Substitutions in a minibinder against a DUF255 domain-containing protein

The target was a DUF255 domain-containing protein from Campylobacterales.

Target sequence: MKKILILISICTSLIFANSDTNSSFEDALKVAQKEHKIIMIELVKEDCHFCKRMDKEVMSDDNISSALSKDFVVVKFDVNKDKLPLGLKKEMTPTFAFVKESGELFSIIRGAWNREDFSALLRYIKKKSKIKREIKE

Starting binder sequence: EPVDLSELAGDPENLALQLRQVLRAAKAGWLILPDQPDYARRYKRELIEFARENMSREDFERVVREA

The two are predicted to dock like this:
Amino acid sequence: MKKILILISICTSLIFANSDTNSSFEDALKVAQKEHKIIMIELVKEDCHFCKRMDKEVMSDDNISSALSKDFVVVKFDVNKDKLPLGLKKEMTPTFAFVKESGELFSIIRGAWNREDFSALLRYIKKKSKIKREIKE
Amino acid sequence: EPVDLSELAGDPENLALQLRQVLRAAKAGWLILPDQPDYARRYKRELIEFARENMSREDFERVVREA
Repeated sequence: MKKILILISICTSLIFANSDTNSSFEDALKVAQKEHKIIMIELVKEDCHFCKRMDKEVMSDDNISSALSKDFVVVKFDVNKDKLPLGLKKEMTPTFAFVKESGELFSIIRGAWNREDFSALLRYIKKKSKIKREIKE
Repeated sequence: EPVDLSELAGDPENLALQLRQVLRAAKAGWLILPDQPDYARRYKRELIEFARENMSREDFERVVREA
């Protein structure tokens, strides 16, 4: 009973794909397509001070956590250990890359952000994700 | 090795957000990367220079003032 509750409390969105970066991204893409969400790729590394600070001060905030749950699929990649998806390059950590459910990478946002600015960023990303690119076939 | 900021060209709202973030993060000590100090300093400098060249002067000065 208690062990089952612990498993339920561990969100699948926190699963790292250390050994197979393409599989983890493909799974996130399928979830995003099914639920009509935006993929947020978080580029991190082991012992990233500001990654840990953002996790503690920003990502754990009830309003931000709720917004991420509602509109985003979050997936993390380690820039030193993982093969990065979509041709993403090793950047400063943390870095956030935003991908439409179509698979289109449409924003790369570098650095650590405080709560207020990250909330504004998420609102901007949601608005930008709805802008249709002109593509003639 | 310049930072690739080309995605911000033509997106003034995103550029304003990035400029505000980099100024506020630097003031609050969030851009101090013990293992990447040179990159963080260069990123800040290059983003500010890019914003100055790719925003209206009014918008740039407003973001700097309010950050």

All structures and binding effects described here were computed, not measured.

The first variant had phenylalanine in place of Val3 and aspartate in place of Leu33, both in binder loops, and its predicted affinity was higher than the starting design's. Phe3 lay against target Arg110, as valine had. Leu33 had rested on target Phe50, whereas Asp33 formed a salt bridge with target Lys45 and a hydrogen bond to the Thr93 backbone. This comparison could not divide the credit, and both substitutions entered the running best.

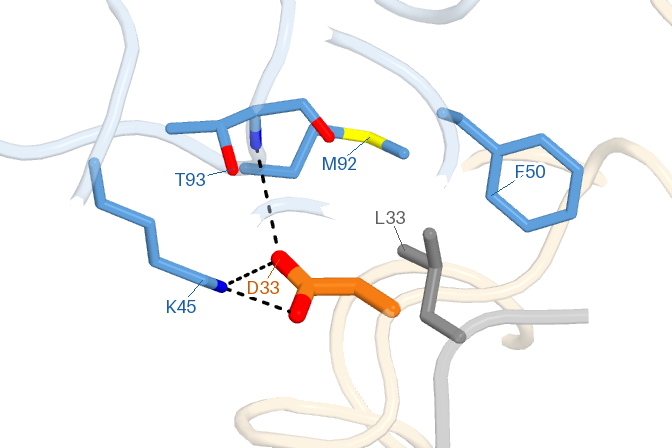
Aspartate in place of binder Leu33, with the old side chain gray, the new one orange, and target Lys45, Phe50, Met92 and Thr93 blue. Dashes in these pictures mark polar contacts in a single prediction; the description keeps to bonds found in a majority of the models.

With serine in place of Leu17, in the binder's first helix, computed binding went down sharply. Leucine had covered target Ala120 and Tyr124, while the small, polar serine only grazed Trp113. Salt bridges from binder Glu13 and Arg24 to target Lys127 and Glu116 also disappeared. The site seemed to need a larger nonpolar group, and Leu17 stayed.

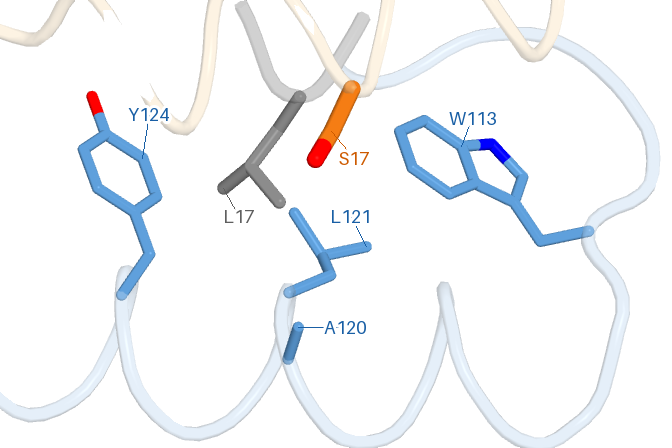
Serine in place of binder Leu17, with target Trp113, Ala120, Leu121 and Tyr124.

Histidine in place of Tyr39, in the second helix, left predicted affinity about the same. Tyrosine had hydrogen-bonded to target Glu91 and leaned on Met92. Histidine bonded to the Glu91 backbone and gave up the Met92 packing. Gains and losses elsewhere may have balanced, and the running best kept tyrosine.

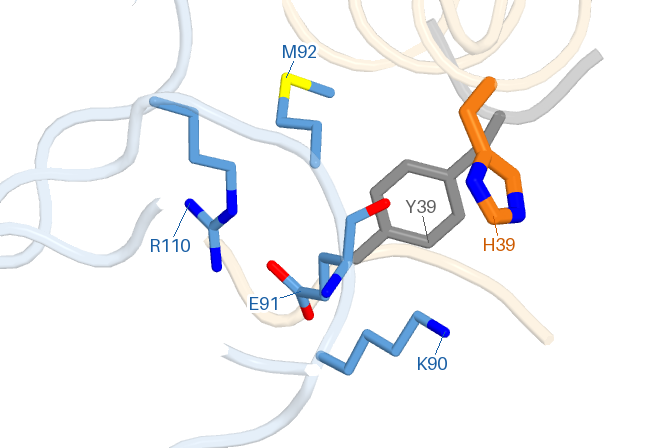
Histidine in place of binder Tyr39, with target Lys90, Glu91, Met92 and Arg110.

Glutamate in place of Gln18, in the first helix, was expected to hurt greatly. Glutamine had sat against target Trp113, but with glutamate the binder could not be placed reliably on the target. The two side chains are similar in shape, so the likely problem was a negative charge partly buried against a nonpolar surface. Gln18 was retained.

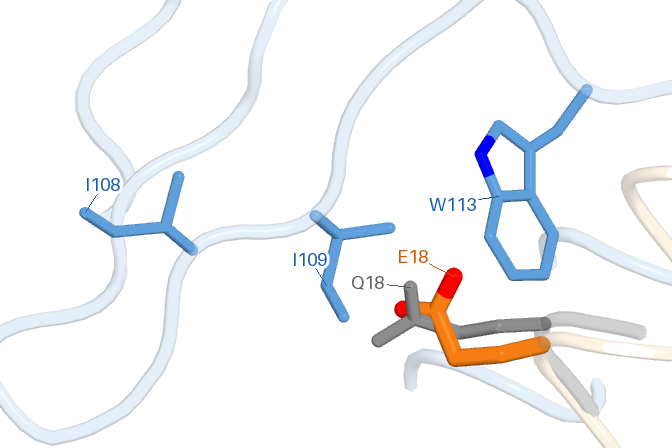
Glutamate in place of binder Gln18, with target Ile108, Ile109 and Trp113.

Predicted affinity was far lower with lysine in place of Ala25, further along that helix. Alanine had made only glancing contact with target Ala112, and the lysine variant gave no dependable bound arrangement. A long, charged side chain may have had no room beside this target loop, though there were no new contacts to confirm it. Ala25 remained.

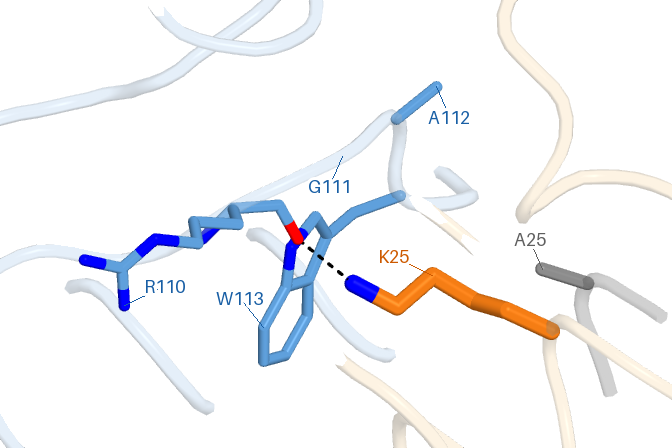
Lysine in place of binder Ala25, with target Arg110, Gly111, Ala112 and Trp113.

Arginine in place of Glu7, in the binder's N-terminal loop, made computed binding go down. Glutamate had only brushed target Phe106, Ser107, Ile108 and Lys128. Arginine lay on target Leu105 and hydrogen-bonded to its backbone, so the added contacts did not explain the decline. A positive charge near Lys128 was one possible cause. The substitution was dropped.

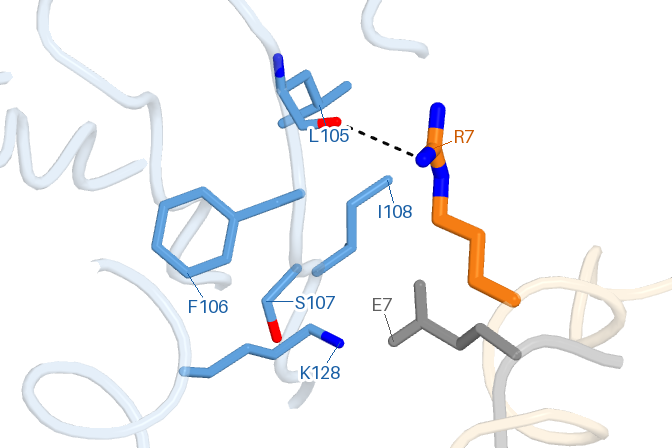
Arginine in place of binder Glu7, with target Leu105, Phe106, Ser107, Ile108 and Lys128.

Proline in place of Glu13, early in the first helix, was expected to make little difference. It preserved the packing against target Tyr124 but lost the salt bridge to Lys127. That charge pair therefore appeared dispensable, and proline is often tolerated in a helix's first turn. The running best was unchanged.

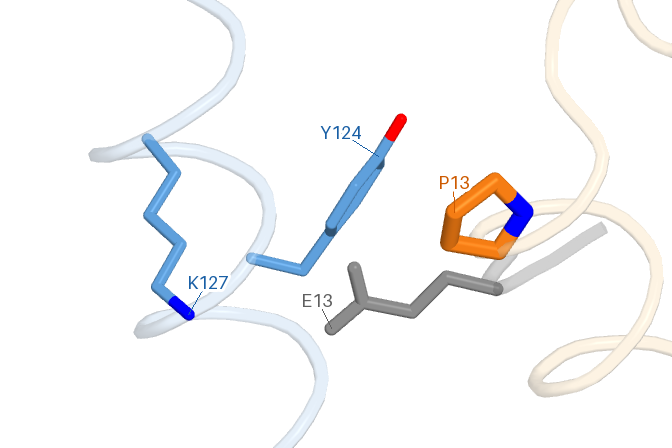
Proline in place of binder Glu13, with target Tyr124 and Lys127.

With valine in place of Phe3, restoring the original loop residue, computed binding held about level. Either side chain rested on target Arg110, and no other contact changed. Because this variant still carried Asp33, it pointed to the aspartate as the main source of the first variant's gain. Phe3 stayed in the running best.

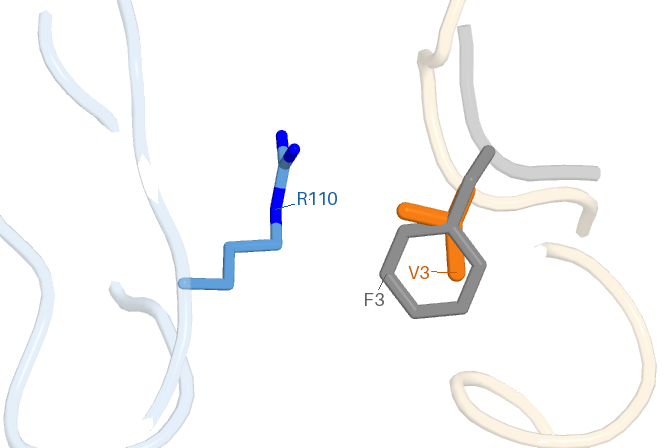
Valine in place of binder Phe3, with target Arg110.

Isoleucine in place of Asp33, in the loop between the binder's helices, gave lower predicted affinity. It traded the salt bridge with target Lys45 and the bond to the Thr93 backbone for packing on Met92. Taken with the original leucine, this suggested that a carboxylate suited these polar partners better than an aliphatic side chain did. Asp33 was kept.

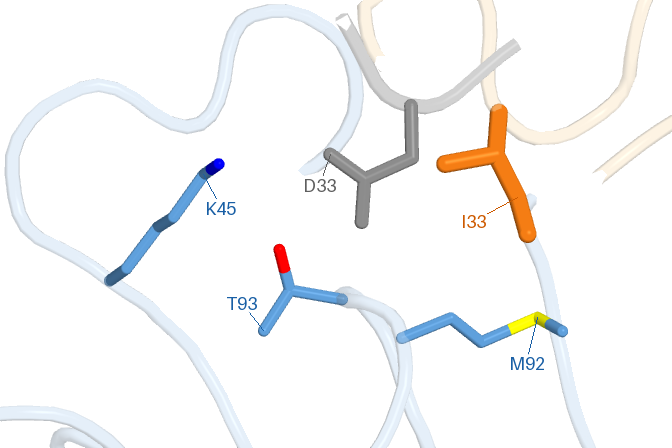
Isoleucine in place of binder Asp33, with target Lys45, Met92 and Thr93.

Alanine in place of Leu17, back in the first helix, was expected to hurt. Like serine, it lost the packing on target Ala120 and Tyr124 and scarcely reached Trp113. Both results fitted a need for hydrophobic bulk, and alanine's milder penalty may have reflected its nonpolar character and preference for helices. Leucine again stayed.

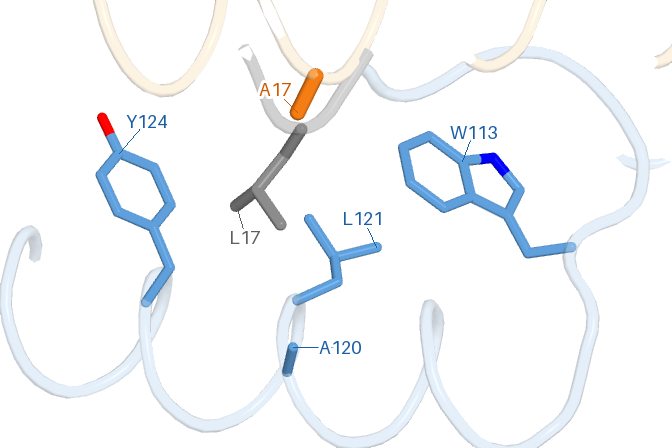
Alanine in place of binder Leu17, with target Trp113, Ala120, Leu121 and Tyr124.

With leucine in place of Asn14, one helical turn before Leu17, computed binding went up. Asparagine had touched and hydrogen-bonded to target Tyr124. Leucine gave up that bond but packed against both Tyr124 and Ile109, and binder Glu7 and Arg20 gained salt bridges to target Lys128 and Asp117. Covering the hydrophobic surface was apparently worth more than the hydrogen bond. This variant became the running best.

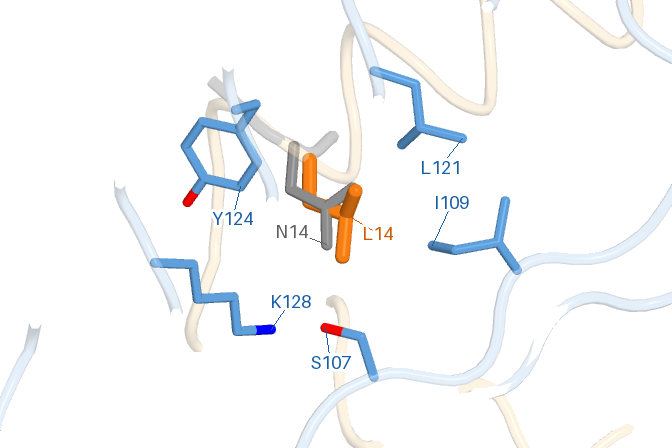
Leucine in place of binder Asn14, with target Ser107, Ile109, Leu121, Tyr124 and Lys128.

Predicted affinity was lower with asparagine in place of Asp11, in the loop just before the first helix. Aspartate had packed on and hydrogen-bonded to target Tyr124 while pairing with Lys128. Asparagine retained only the hydrogen bond. Since the two are nearly the same size, the missing charge was the probable cause, and Asp11 was kept.

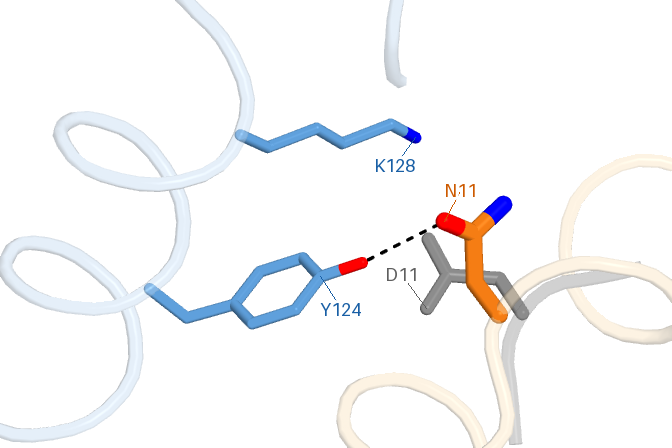
Asparagine in place of binder Asp11, with target Tyr124 and Lys128.

Tryptophan in place of Glu7, in the N-terminal loop, was expected to help. In the running best, glutamate had hydrogen-bonded to target Ser107 and the Ile108 backbone and paired with Lys128. Tryptophan instead lay across Leu105, Phe106, Ser107 and Ile108, and binder Leu17 gained packing on target Ala120 and Leu121. The broad, uncharged ring probably covered this largely nonpolar stretch better than glutamate or arginine could. Trp7 joined the running best.

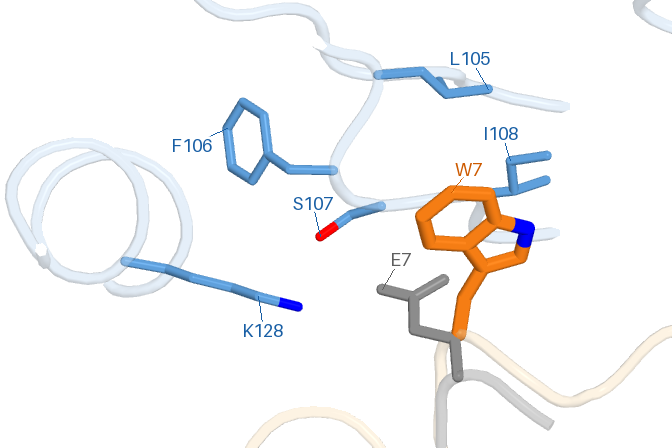
Tryptophan in place of binder Glu7, with target Leu105, Phe106, Ser107, Ile108 and Lys128.

Asparagine in place of Asp11 was then tried alongside Trp7, and computed binding went down steeply. This time the loop residue lost its hold on target Tyr124 as well as the salt bridge, keeping only a faint contact with Lys128. With Glu7 no longer available to pair with that lysine, the charge on Asp11 may have mattered more. Aspartate remained.

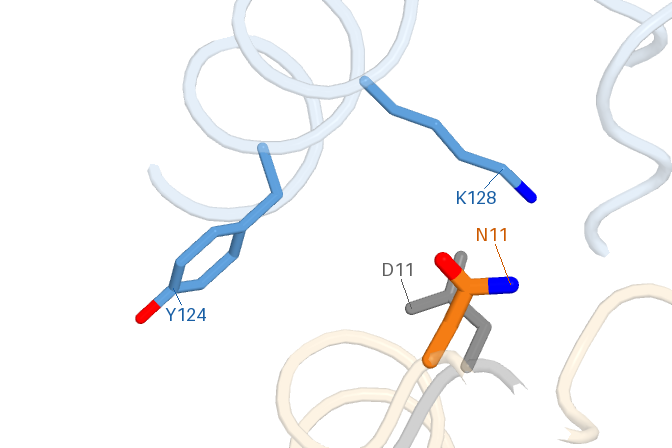
Asparagine in place of binder Asp11 in the Trp7 design, with target Tyr124 and Lys128.

The next variant combined methionine in place of Val22, in the first helix, with asparagine in place of Gln36, in the loop between helices. Predicted affinity was essentially unchanged. Neither position engaged the target consistently before or after, which fitted the outcome, and neither substitution was carried forward.

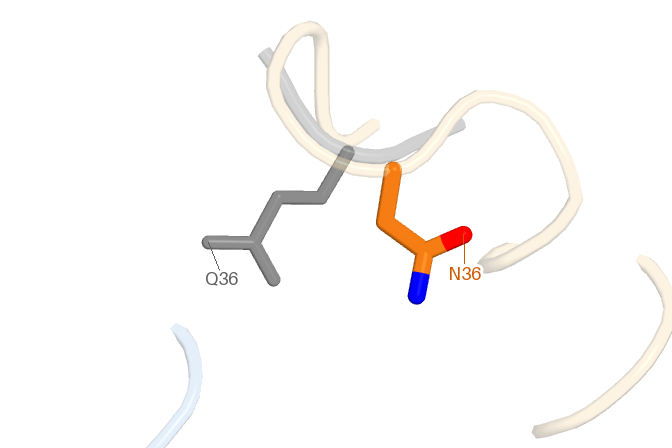
Asparagine in place of binder Gln36, with no target residue close enough to be drawn.

Glutamate in place of Trp7 together with phenylalanine in place of Trp30, both in loops, was expected to hurt. Glu7 recovered its polar contacts with target Ser107, Ile108 and Lys128 but lost the broad coverage of the ring. Phe30 still met target Phe50, Arg53 and Ala112, though it no longer reached Trp113. Undoing Trp7 could have explained the decline by itself, leaving the effect of Phe30 unclear. Both tryptophans stayed.

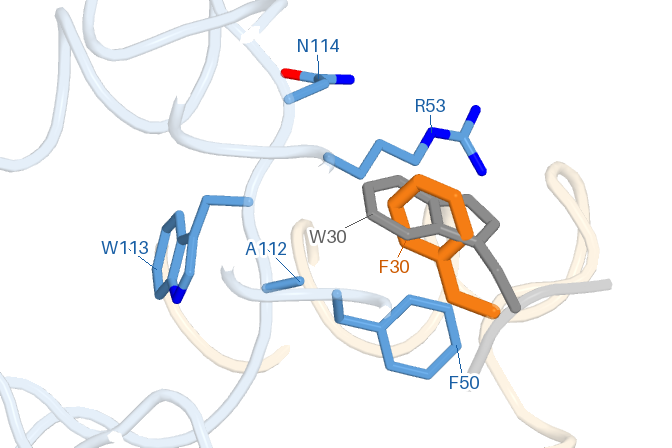
Phenylalanine in place of binder Trp30, with target Phe50, Arg53, Ala112, Trp113 and Asn114.

With asparagine in place of Gln36 as the only substitution, computed binding stayed about where it was. Neither amide made lasting contact with the target from this loop, so shortening the side chain apparently cost nothing. The running best kept glutamine.

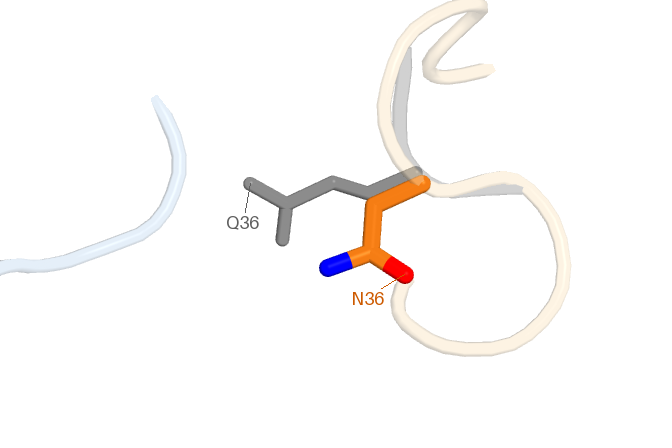
Asparagine in place of binder Gln36, with no target residue near enough to show.

Phenylalanine in place of Trp30, paired with asparagine in place of Gln36 in the same loop, gave lower predicted affinity. Tryptophan had spanned target Phe50, Arg53, Ala112 and Trp113, whereas phenylalanine here reached only Phe50. Asn36 stayed clear of the target and had been neutral alone, so the smaller ring was the likely cause. New packing on target Met92 by other binder residues did not compensate, and the variant was set aside.

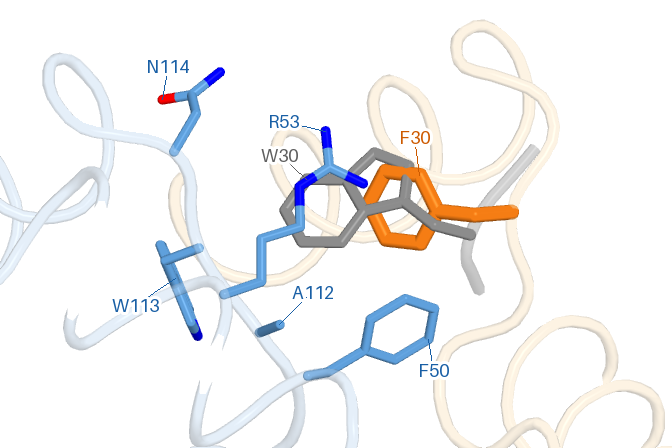
Phenylalanine in place of binder Trp30, near target Phe50, Arg53, Ala112, Trp113 and Asn114.

With glutamate in place of Trp7 in the N-terminal loop and arginine in place of Lys27 in the first helix, computed binding went down a long way. Glu7 again exchanged packing along target Leu105 to Ile108 for polar contacts, and binder Asp4 and Gln18 lost their hydrogen bonds to the target's Arg110 backbone. Position 27 had no persistent target contact with either side chain. Losing Trp7 probably contributed, but Arg27 was never tried alone, and the contacts did not account for the size of the drop. Neither substitution was kept.

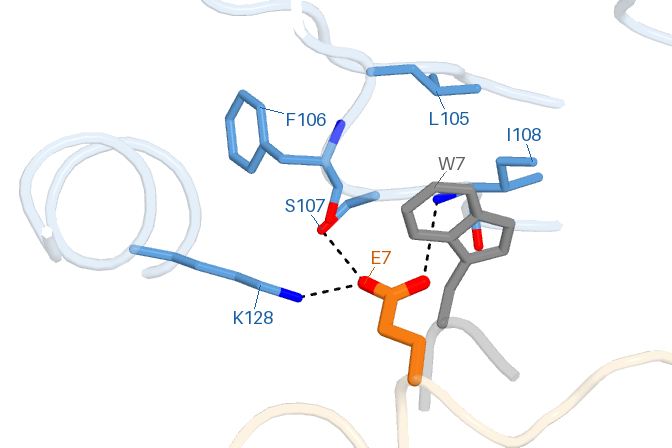
Glutamate in place of binder Trp7, with target Leu105, Phe106, Ser107, Ile108 and Lys128.

The best design overall was the variant that introduced Trp7, which also carried Phe3, Leu14 and Asp33. Its predicted affinity was far higher than the starting design's, and its interface was modelled with confidence.

Final binder sequence: EPFDLSWLAGDPELLALQLRQVLRAAKAGWLIDPDQPDYARRYKRELIEFARENMSREDFERVVREA

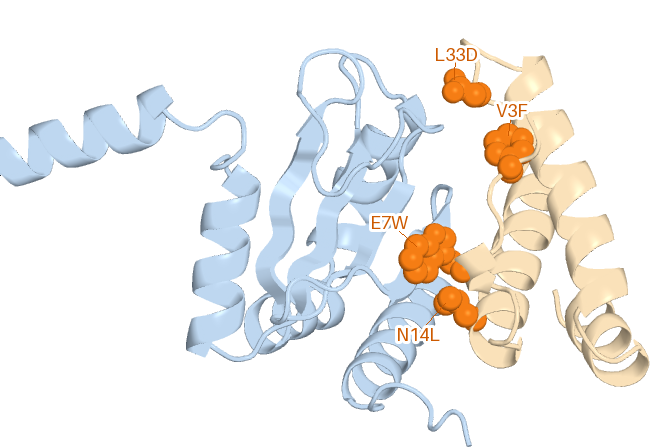
The final complex, with the target pale blue, the binder pale orange and the side chains that differ from the start as orange spheres.

For this target, the predictions favored large nonpolar side chains in three places. Leucines at binder positions 14 and 17 together covered target Ile109, Trp113, Ala120, Leu121 and Tyr124. Tryptophan at 7 lay along target Leu105 to Ile108, and tryptophan at 30 reached from target Phe50 and Arg53 to Ala112 and Trp113.

They also favored a negative charge at binder position 11, facing target Lys128, and aspartate over an aliphatic residue at 33, near target Lys45, although the Asp33 contacts were not a steady feature of the final model. Binder Gln21 bonded to the target's Ala112 backbone, and Arg20 and Arg24 met the acidic patch of Glu116 and Asp117, but those positions were never varied. Binder positions 3, 13, 22, 36 and 39 tolerated the substitutions tried.

The predictions argued against small residues at binder position 17, charged ones at 7, a smaller ring at 30 and a neutral amide at 11. Near the target's Ile109 to Trp113 segment, they favored keeping neutral Gln18 and compact Ala25, and avoiding glutamate at 18 and lysine at 25.